Designing a nanobody against a bacterial acylphosphatase

The target is an acylphosphatase from a Planctomycetota bacterium: MQRLTCFLSGRVQGVGMRFTVHDLARQYPVGGMVENLDDGRVRIVVEGPLEVLDAMLERLMEIAPGHIQKLDRFQSEATGEFMQFVIRR

The starting binder is a nanobody (VHH) of 120 residues: QVKLQQSGGGLVQPGGSLRLSCAASESLSNVYRMGWYRQAPGNQRELVATITGGGRTNYADSVKGRFTISRDNAKNTVYLQMNNLEPGDTAVYYCNLGLRISPNQITFYWGQGTQVTVSS

Predicted starting complex, target first:
Amino acid sequence: MQRLTCFLSGRVQGVGMRFTVHDLARQYPVGGMVENLDDGRVRIVVEGPLEVLDAMLERLMEIAPGHIQKLDRFQSEATGEFMQFVIRR
Amino acid sequence: QVKLQQSGGGLVQPGGSLRLSCAASESLSNVYRMGWYRQAPGNQRELVATITGGGRTNYADSVKGRFTISRDNAKNTVYLQMNNLEPGDTAVYYCNLGLRISPNQITFYWGQGTQVTVSS
């Protein structure tokens, strides 16, 4: 079980991004969260099998609203802290 | 800064064909993905087709069997061959390029869009 911490930059807030990520995450066996950051980025944390996490991210890049200009992706060990996928703010 | 130059749109009759081109302004070695999106007036932008750096393609259900994405690595150009066009294909088509800058970072560039109009 792995964790991906991702940051989306560009025109990514105010475009329905958090709803899109949340709705997408329900289609995968993952836990995590999505939130808007004060600097204008969107942060996504997902935990699950790495193959599943990468498949979800690839799908997100295909369907995401707005205009993503940059994706930062960081892998770490899962903490198991997420029982479901939620929108935090 | 990479720029995308799109070409190949226009007006075509139903059943006709067009080929869209999207050329990157620089030689590129670390393509994550290239793709085509479209947006009709009053609709959300939707995926049309993608091709990964390794050559794997994906298509929206609405265009499967009619559209083909391809790339010319020597020219850093992606193409969308559109056959059997229907009025529902009328939209502005946008090229998108994802470059892997480092193991942890992908940067995306967007073209300005090309109008495709399918009308009798």

The target site comprises a helical stretch from Glu58 to Ile63, a loop containing His67, and a strand from Ile68 to Gln75. At the start, the binder's CDR3 loop pairs with that strand, its Asn104, Ile106 and Phe108 making backbone hydrogen bonds to target Arg73, Leu71 and Gln69, respectively. Binder Arg33, Tyr37 and Leu47 meet the helix, while binder Arg45 and Trp110 reach the loop. Residues are numbered sequentially along each chain, without an antibody numbering scheme.

All structures and binding effects here are computed predictions, with no experimental measurements behind them. Each design is made from the running best, initially the starting binder, and compared with it.

What impact does Y32P, in CDR1, have on binding strength? Predicted binding strength decreases. Binder Tyr32 only grazes target Glu58 and Met61, and proline makes no lasting contact. With so little direct contact lost, the cost may come from removing a ring that supports the loop or from restricting the backbone.

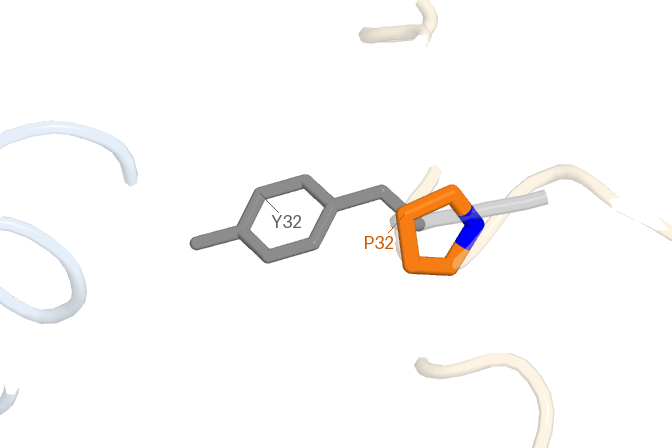
The Y32P replacement, with the old binder laid onto the new pose, shows the old side chain in gray and the new in orange, while target residues, blue in other close-ups, are too distant to draw. Dashes in these pictures mark polar contacts in a single prediction; the text counts only contacts that most of the models share.

Suppose Q105L is swapped into CDR3. Would that be an upgrade? No, the prediction is more of a wash. Binder Gln105 rests against target Lys70 and hydrogen bonds to Asp72. Leucine keeps the packing but cannot make the bond, while binder Thr50 gains a hydrogen bond to target Glu62. Either the glutamine's bond is worth little or the gain offsets it. Gln105 stays.

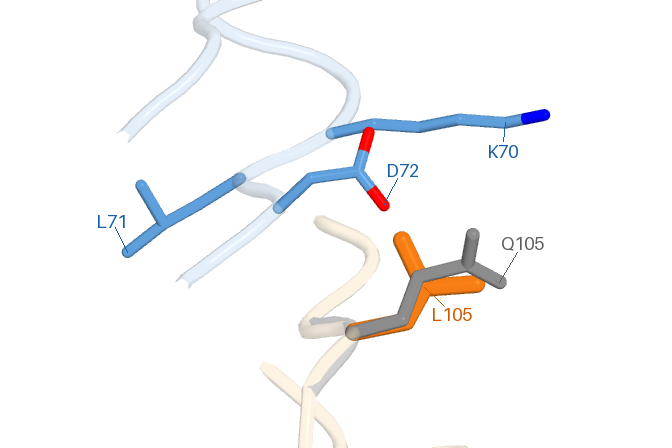
Q105L is shown with target Lys70, Leu71 and Asp72.

Is binding worse or better with Y32H? It is predicted to be far worse. Where tyrosine brushed the helix, histidine hydrogen bonds to target Glu58, and binder Arg33 gains a salt bridge to the same residue. Binder Arg45 loses its bond to the backbone of target Ala64. These contacts do not explain so large a drop.

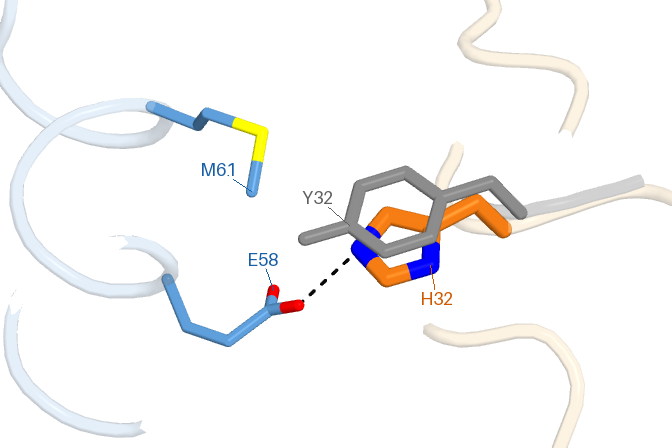
Y32H is shown with target Glu58 and Met61.

How does M34I, in CDR1, affect binding strength? Computed binding strength increases, and this design becomes the running best. Neither methionine nor isoleucine holds a contact with the target. This position usually points into a nanobody's core, so the less flexible, branched isoleucine may help by steadying CDR1 from within.

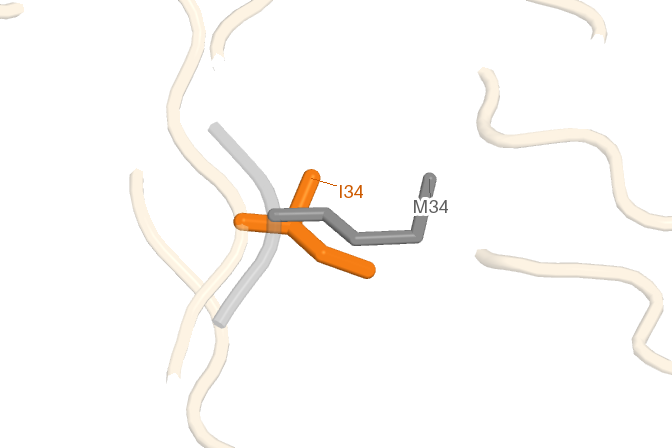
M34I is shown with no target residue near enough to draw.

Would swapping in R33K, in CDR1, be an upgrade? No, modelled binding is about the same, and Arg33 stays. Arginine lies against target Met61 and Glu62, whereas lysine lies against Glu58 and forms a salt bridge with Glu62. Both side chains are long and positive, which plausibly suits this acidic face of the helix.

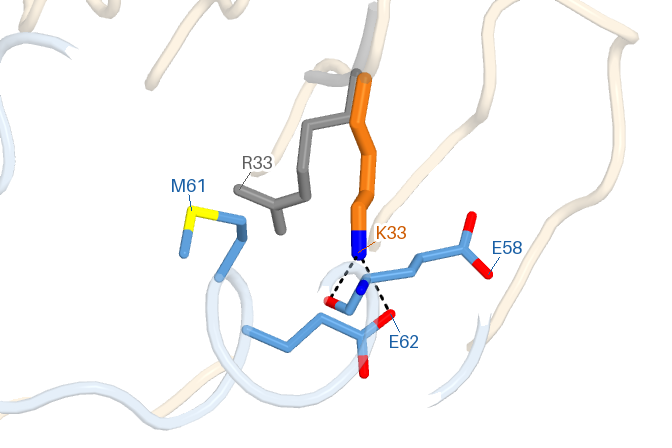
R33K is shown with target Glu58, Met61 and Glu62.

Is binding worse or better with N104Y, in CDR3? Neither, in the prediction, so the replacement is not kept. Both asparagine and tyrosine pair with the backbone of target Arg73 and touch Phe74. Elsewhere, binder Tyr32 settles against target Met61. A main-chain bond needs no particular side chain, which may explain the tolerance.

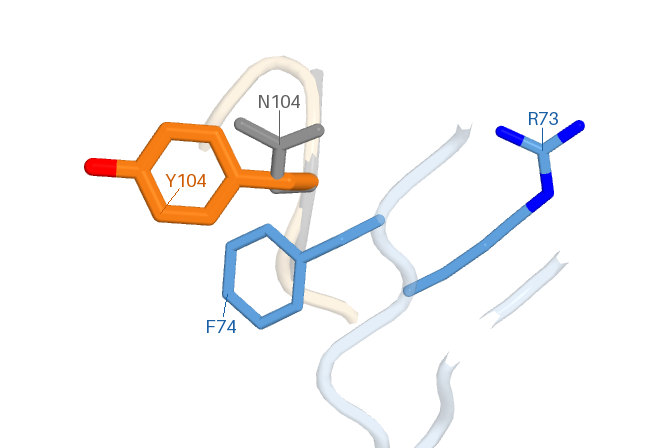
N104Y is shown with target Arg73 and Phe74.

What does R33P do to binding strength? Predicted strength falls sharply. Proline touches target Met61 and Glu62, as arginine does. Binder Leu47 loses its contact with target Glu62, although binder Tyr32, Tyr37 and Arg45 gain contacts. The likelier causes lie beyond this exchange: proline removes a positive charge beside an acidic helix and may distort the binder's backbone.

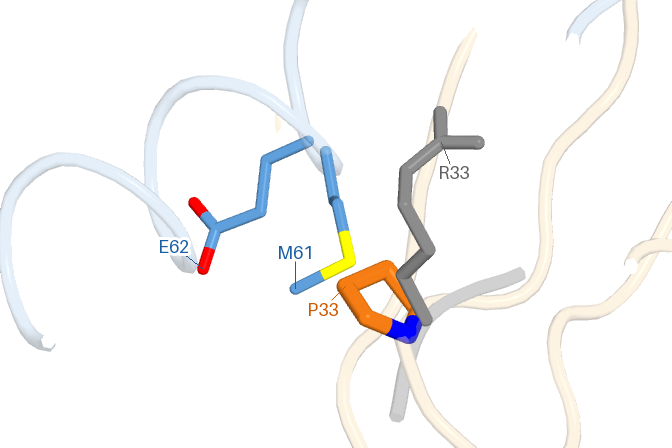
R33P is shown with target Met61 and Glu62, the old binder laid onto the new pose.

Suppose I106P goes into CDR3. Is that an upgrade? No, it is a large predicted downgrade. Binder Ile106 packs against target Leu71 and pairs with its backbone. With proline the pose shifts, and position 106 pairs with and touches target Arg73 instead. Binder Asn104 loses its hold on target Arg73 and Phe74, and binder Arg45 its bond to target His67. Proline has no amide hydrogen to donate, so it probably disrupts the strand pairing by more than the new helix contacts can repay.

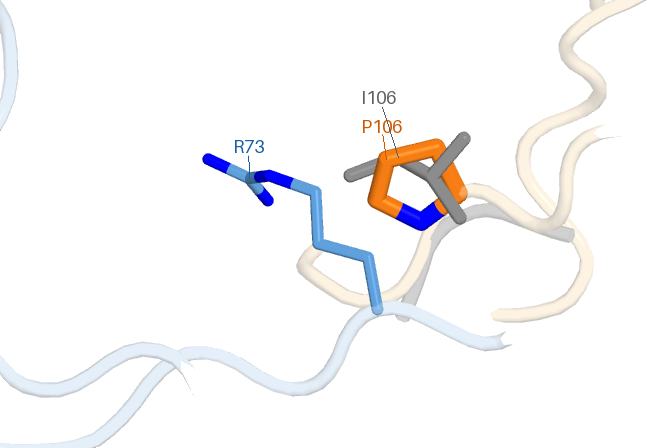
I106P is shown with target Arg73, the old binder laid onto the new pose.

Does N58T, in CDR2, make binding worse or better? Better, by prediction, and it joins M34I in the running best. Binder position 58 only skims target Glu62, whether as asparagine or threonine. Binder Tyr32 gains packing against target Met61, but that also happens in designs that do not improve, so the contacts leave this gain unexplained.

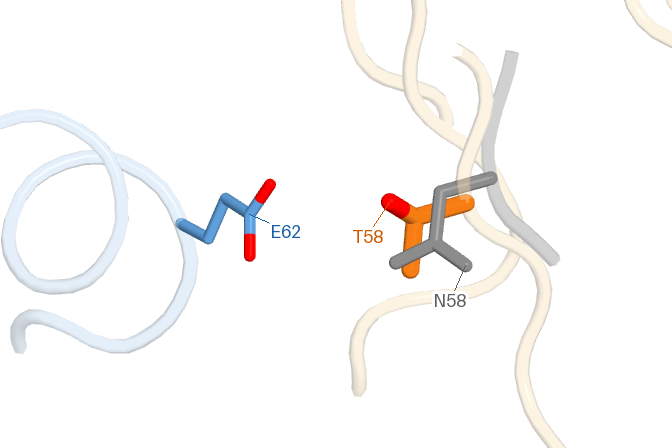
N58T is shown with target Glu62.

What is the impact of Y32S on binding strength? Predicted strength decreases greatly. In the running best, binder Tyr32 leans on target Met61. With serine the binder cannot be placed reliably, so no new contacts can be described. Since proline and histidine also fare worse, the large tyrosine ring may provide packing or loop support that none of the three reproduces.

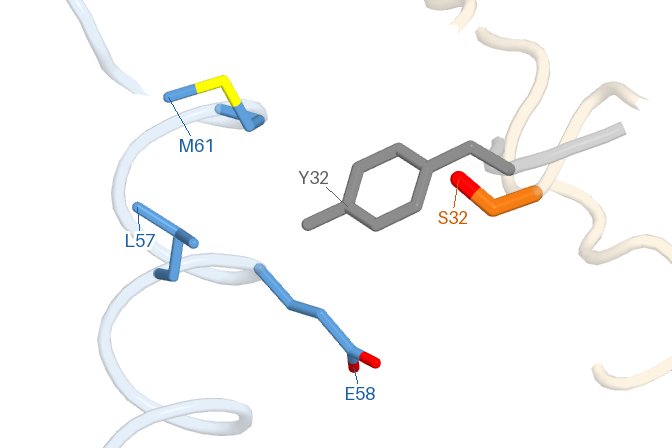
Y32S is shown with target Leu57, Glu58 and Met61, the variant laid onto the earlier design's pose.

Would Q105R be an upgrade for binding? Yes, it is a predicted upgrade, and it is carried forward. The glutamine's hydrogen bond to target Asp72 becomes a salt bridge, and arginine also lies against target Phe74, though it sits near the like charge of target Lys70. Given that leucine made little difference, charge and reach probably matter here.

The pose also shifts. CDR3 moves along the strand by two residues, so binder Asn104, Ile106 and Phe108 now pair with target Gln75, Arg73 and Leu71. Target Glu58 gains a salt bridge from binder Arg33 and a hydrogen bond from binder Tyr37. Target Met61 exchanges binder Tyr32 for Tyr37 as a packing partner, while binder Tyr37 and Arg45 give up bonds to the backbones of target Glu62 and Ala64, respectively. The benefit may belong to this whole rearrangement.

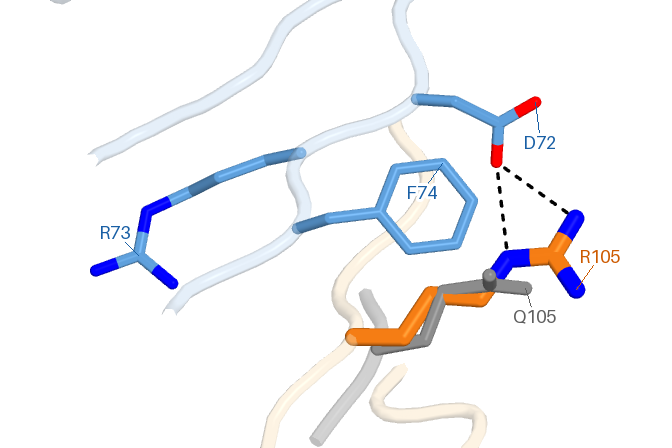
Q105R is shown with target Asp72, Arg73 and Phe74, the old binder laid onto the new pose.

Is binding worse or better with F108Y, in CDR3? Neither; computed binding is essentially unchanged, and Phe108 stays. Both rings sit against target Met61 and Leu71, and the backbone bond to Leu71 persists. Tyrosine adds contact with target Arg73, while binder Thr107 loses its packing against target Asp72. The shared aromatic ring seems to be what this hydrophobic patch needs.

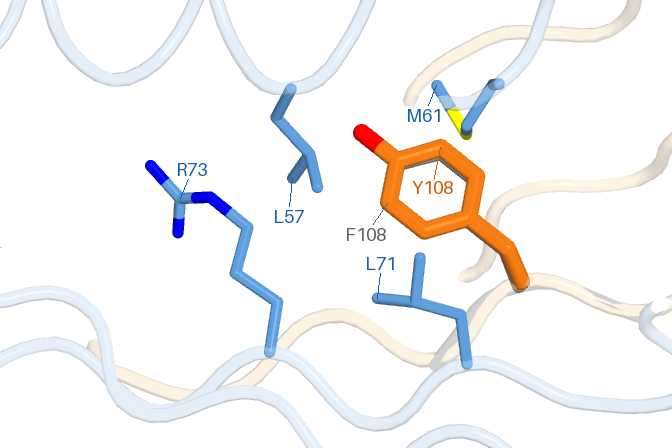
F108Y is shown with target Leu57, Met61, Leu71 and Arg73.

How does binding strength respond to R33Y? It is predicted to decrease. Binder Arg33 forms a salt bridge with target Glu58, while the neutral tyrosine finds no stable partner. Hydrogen bonds from binder Tyr37 to target Glu58 and from binder Gln44 to target Arg59 also disappear. Together with the lysine and proline designs, this suggests a preference for positive charge here.

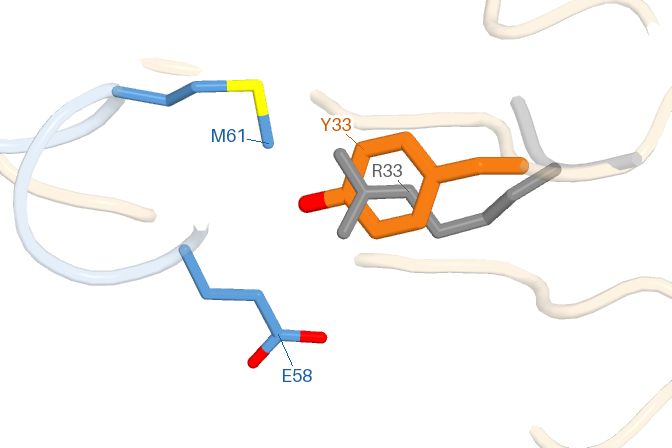
R33Y is shown with target Glu58 and Met61.

Suppose Y109E is swapped into CDR3. Would that be an upgrade? No, it is a modelled downgrade. Binder Tyr109 rests on target Lys70, but glutamate makes no persistent contact despite its complementary charge. The pose shifts, and binder Arg33 and Tyr37 trade their bonds to target Glu58 for contacts with Glu62. A ring lying along the lysine's hydrocarbon stem appears more useful than a charge that fails to pair.

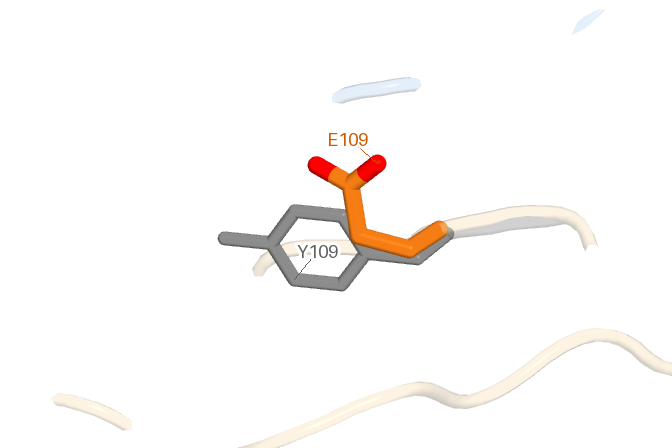
Y109E is shown with the old binder laid onto the new pose and no target residue near enough to draw.

Is binding worse or better with R105S? Worse, according to the prediction. Serine hydrogen bonds to target Asp72 but gives up arginine's salt bridge and its contact with target Phe74. The pose moves, and binder Arg33 and Tyr37 again release target Glu58. As with glutamine, a neutral hydrogen bond seems a poor substitute for the long, charged side chain.

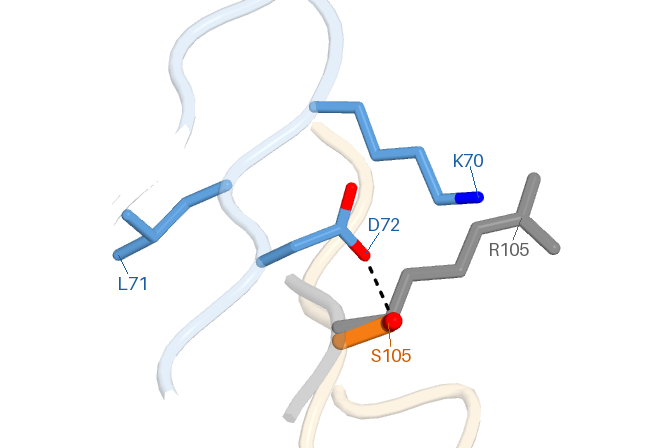
R105S is shown with target Lys70, Leu71 and Asp72, the old binder laid onto the new pose.

What impact does Y109T have on binding strength? Expected binding strength decreases. Threonine loses the tyrosine's contact with target Lys70, and the pose shifts. Binder Arg33 and Tyr37 lose their bonds to target Glu58, while binder Tyr32 and Arg33 settle on target Met61. Glutamate and threonine thus behave alike, pointing to loss of the ring as the common cause.

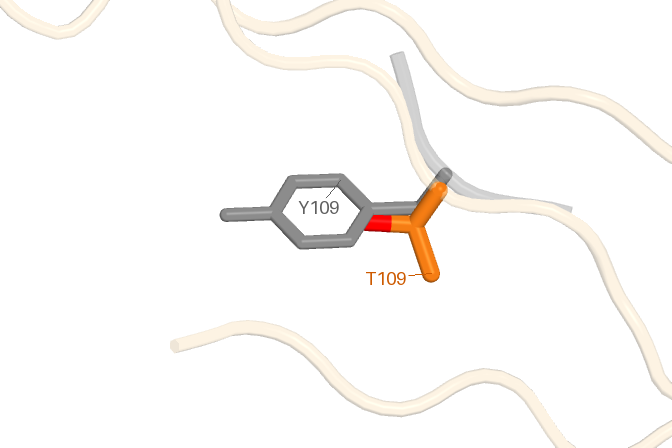
Y109T is shown with the old binder laid onto the new pose and no target residue near enough to draw.

Would swapping in T107S, in CDR3, be an upgrade? No, it is a predicted wash, and Thr107 stays. Serine keeps the hydrogen bond to target Asp72 but loses threonine's packing against target Lys70 and Asp72, while binder Phe108 gains contact with target Arg73. Threonine's extra methyl group appears dispensable.

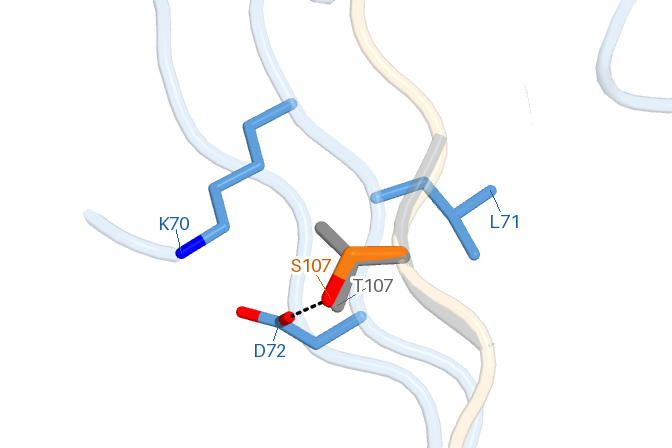
T107S is shown with target Lys70, Leu71 and Asp72.

The best design overall carries M34I, N58T and Q105R. It is predicted to bind far better than the start, with a confidently modelled interface: QVKLQQSGGGLVQPGGSLRLSCAASESLSNVYRIGWYRQAPGNQRELVATITGGGRTTYADSVKGRFTISRDNAKNTVYLQMNNLEPGDTAVYYCNLGLRISPNRITFYWGQGTQVTVSS

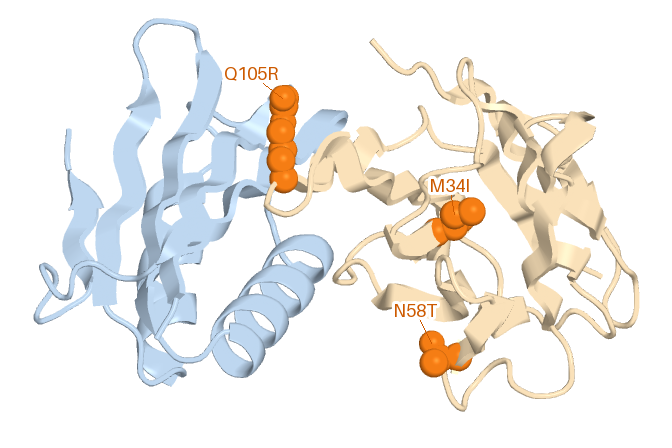
The whole final complex is shown with the target in pale blue, the binder in pale orange, and the side chains changed by M34I, N58T and Q105R as orange spheres.

Against this target, the predictions favor a CDR3 that pairs with the exposed strand through the backbones of binder positions 104, 106 and 108, continued by framework Trp110. Along it they favor arginine at 105 for target Asp72 and Phe74, an aromatic ring at 108 for target Met61 and Leu71, and tyrosine at 109 for target Lys70. Binder position 107 accepts either small hydroxyl side chain, and 104 accepts tyrosine, at least in the earlier pose.

At the acidic helix, they favor a long positive side chain at binder position 33, with framework Tyr37, Gln44, Arg45 and Leu47 supplying further contacts that no replacement tests. They also prefer binder Tyr32, Ile34 and Thr58, despite little or no direct contact. They disfavor proline at binder positions 32, 33 and 106, smaller residues in place of Tyr32 or Tyr109, and loss of the positive charge at 33 or 105.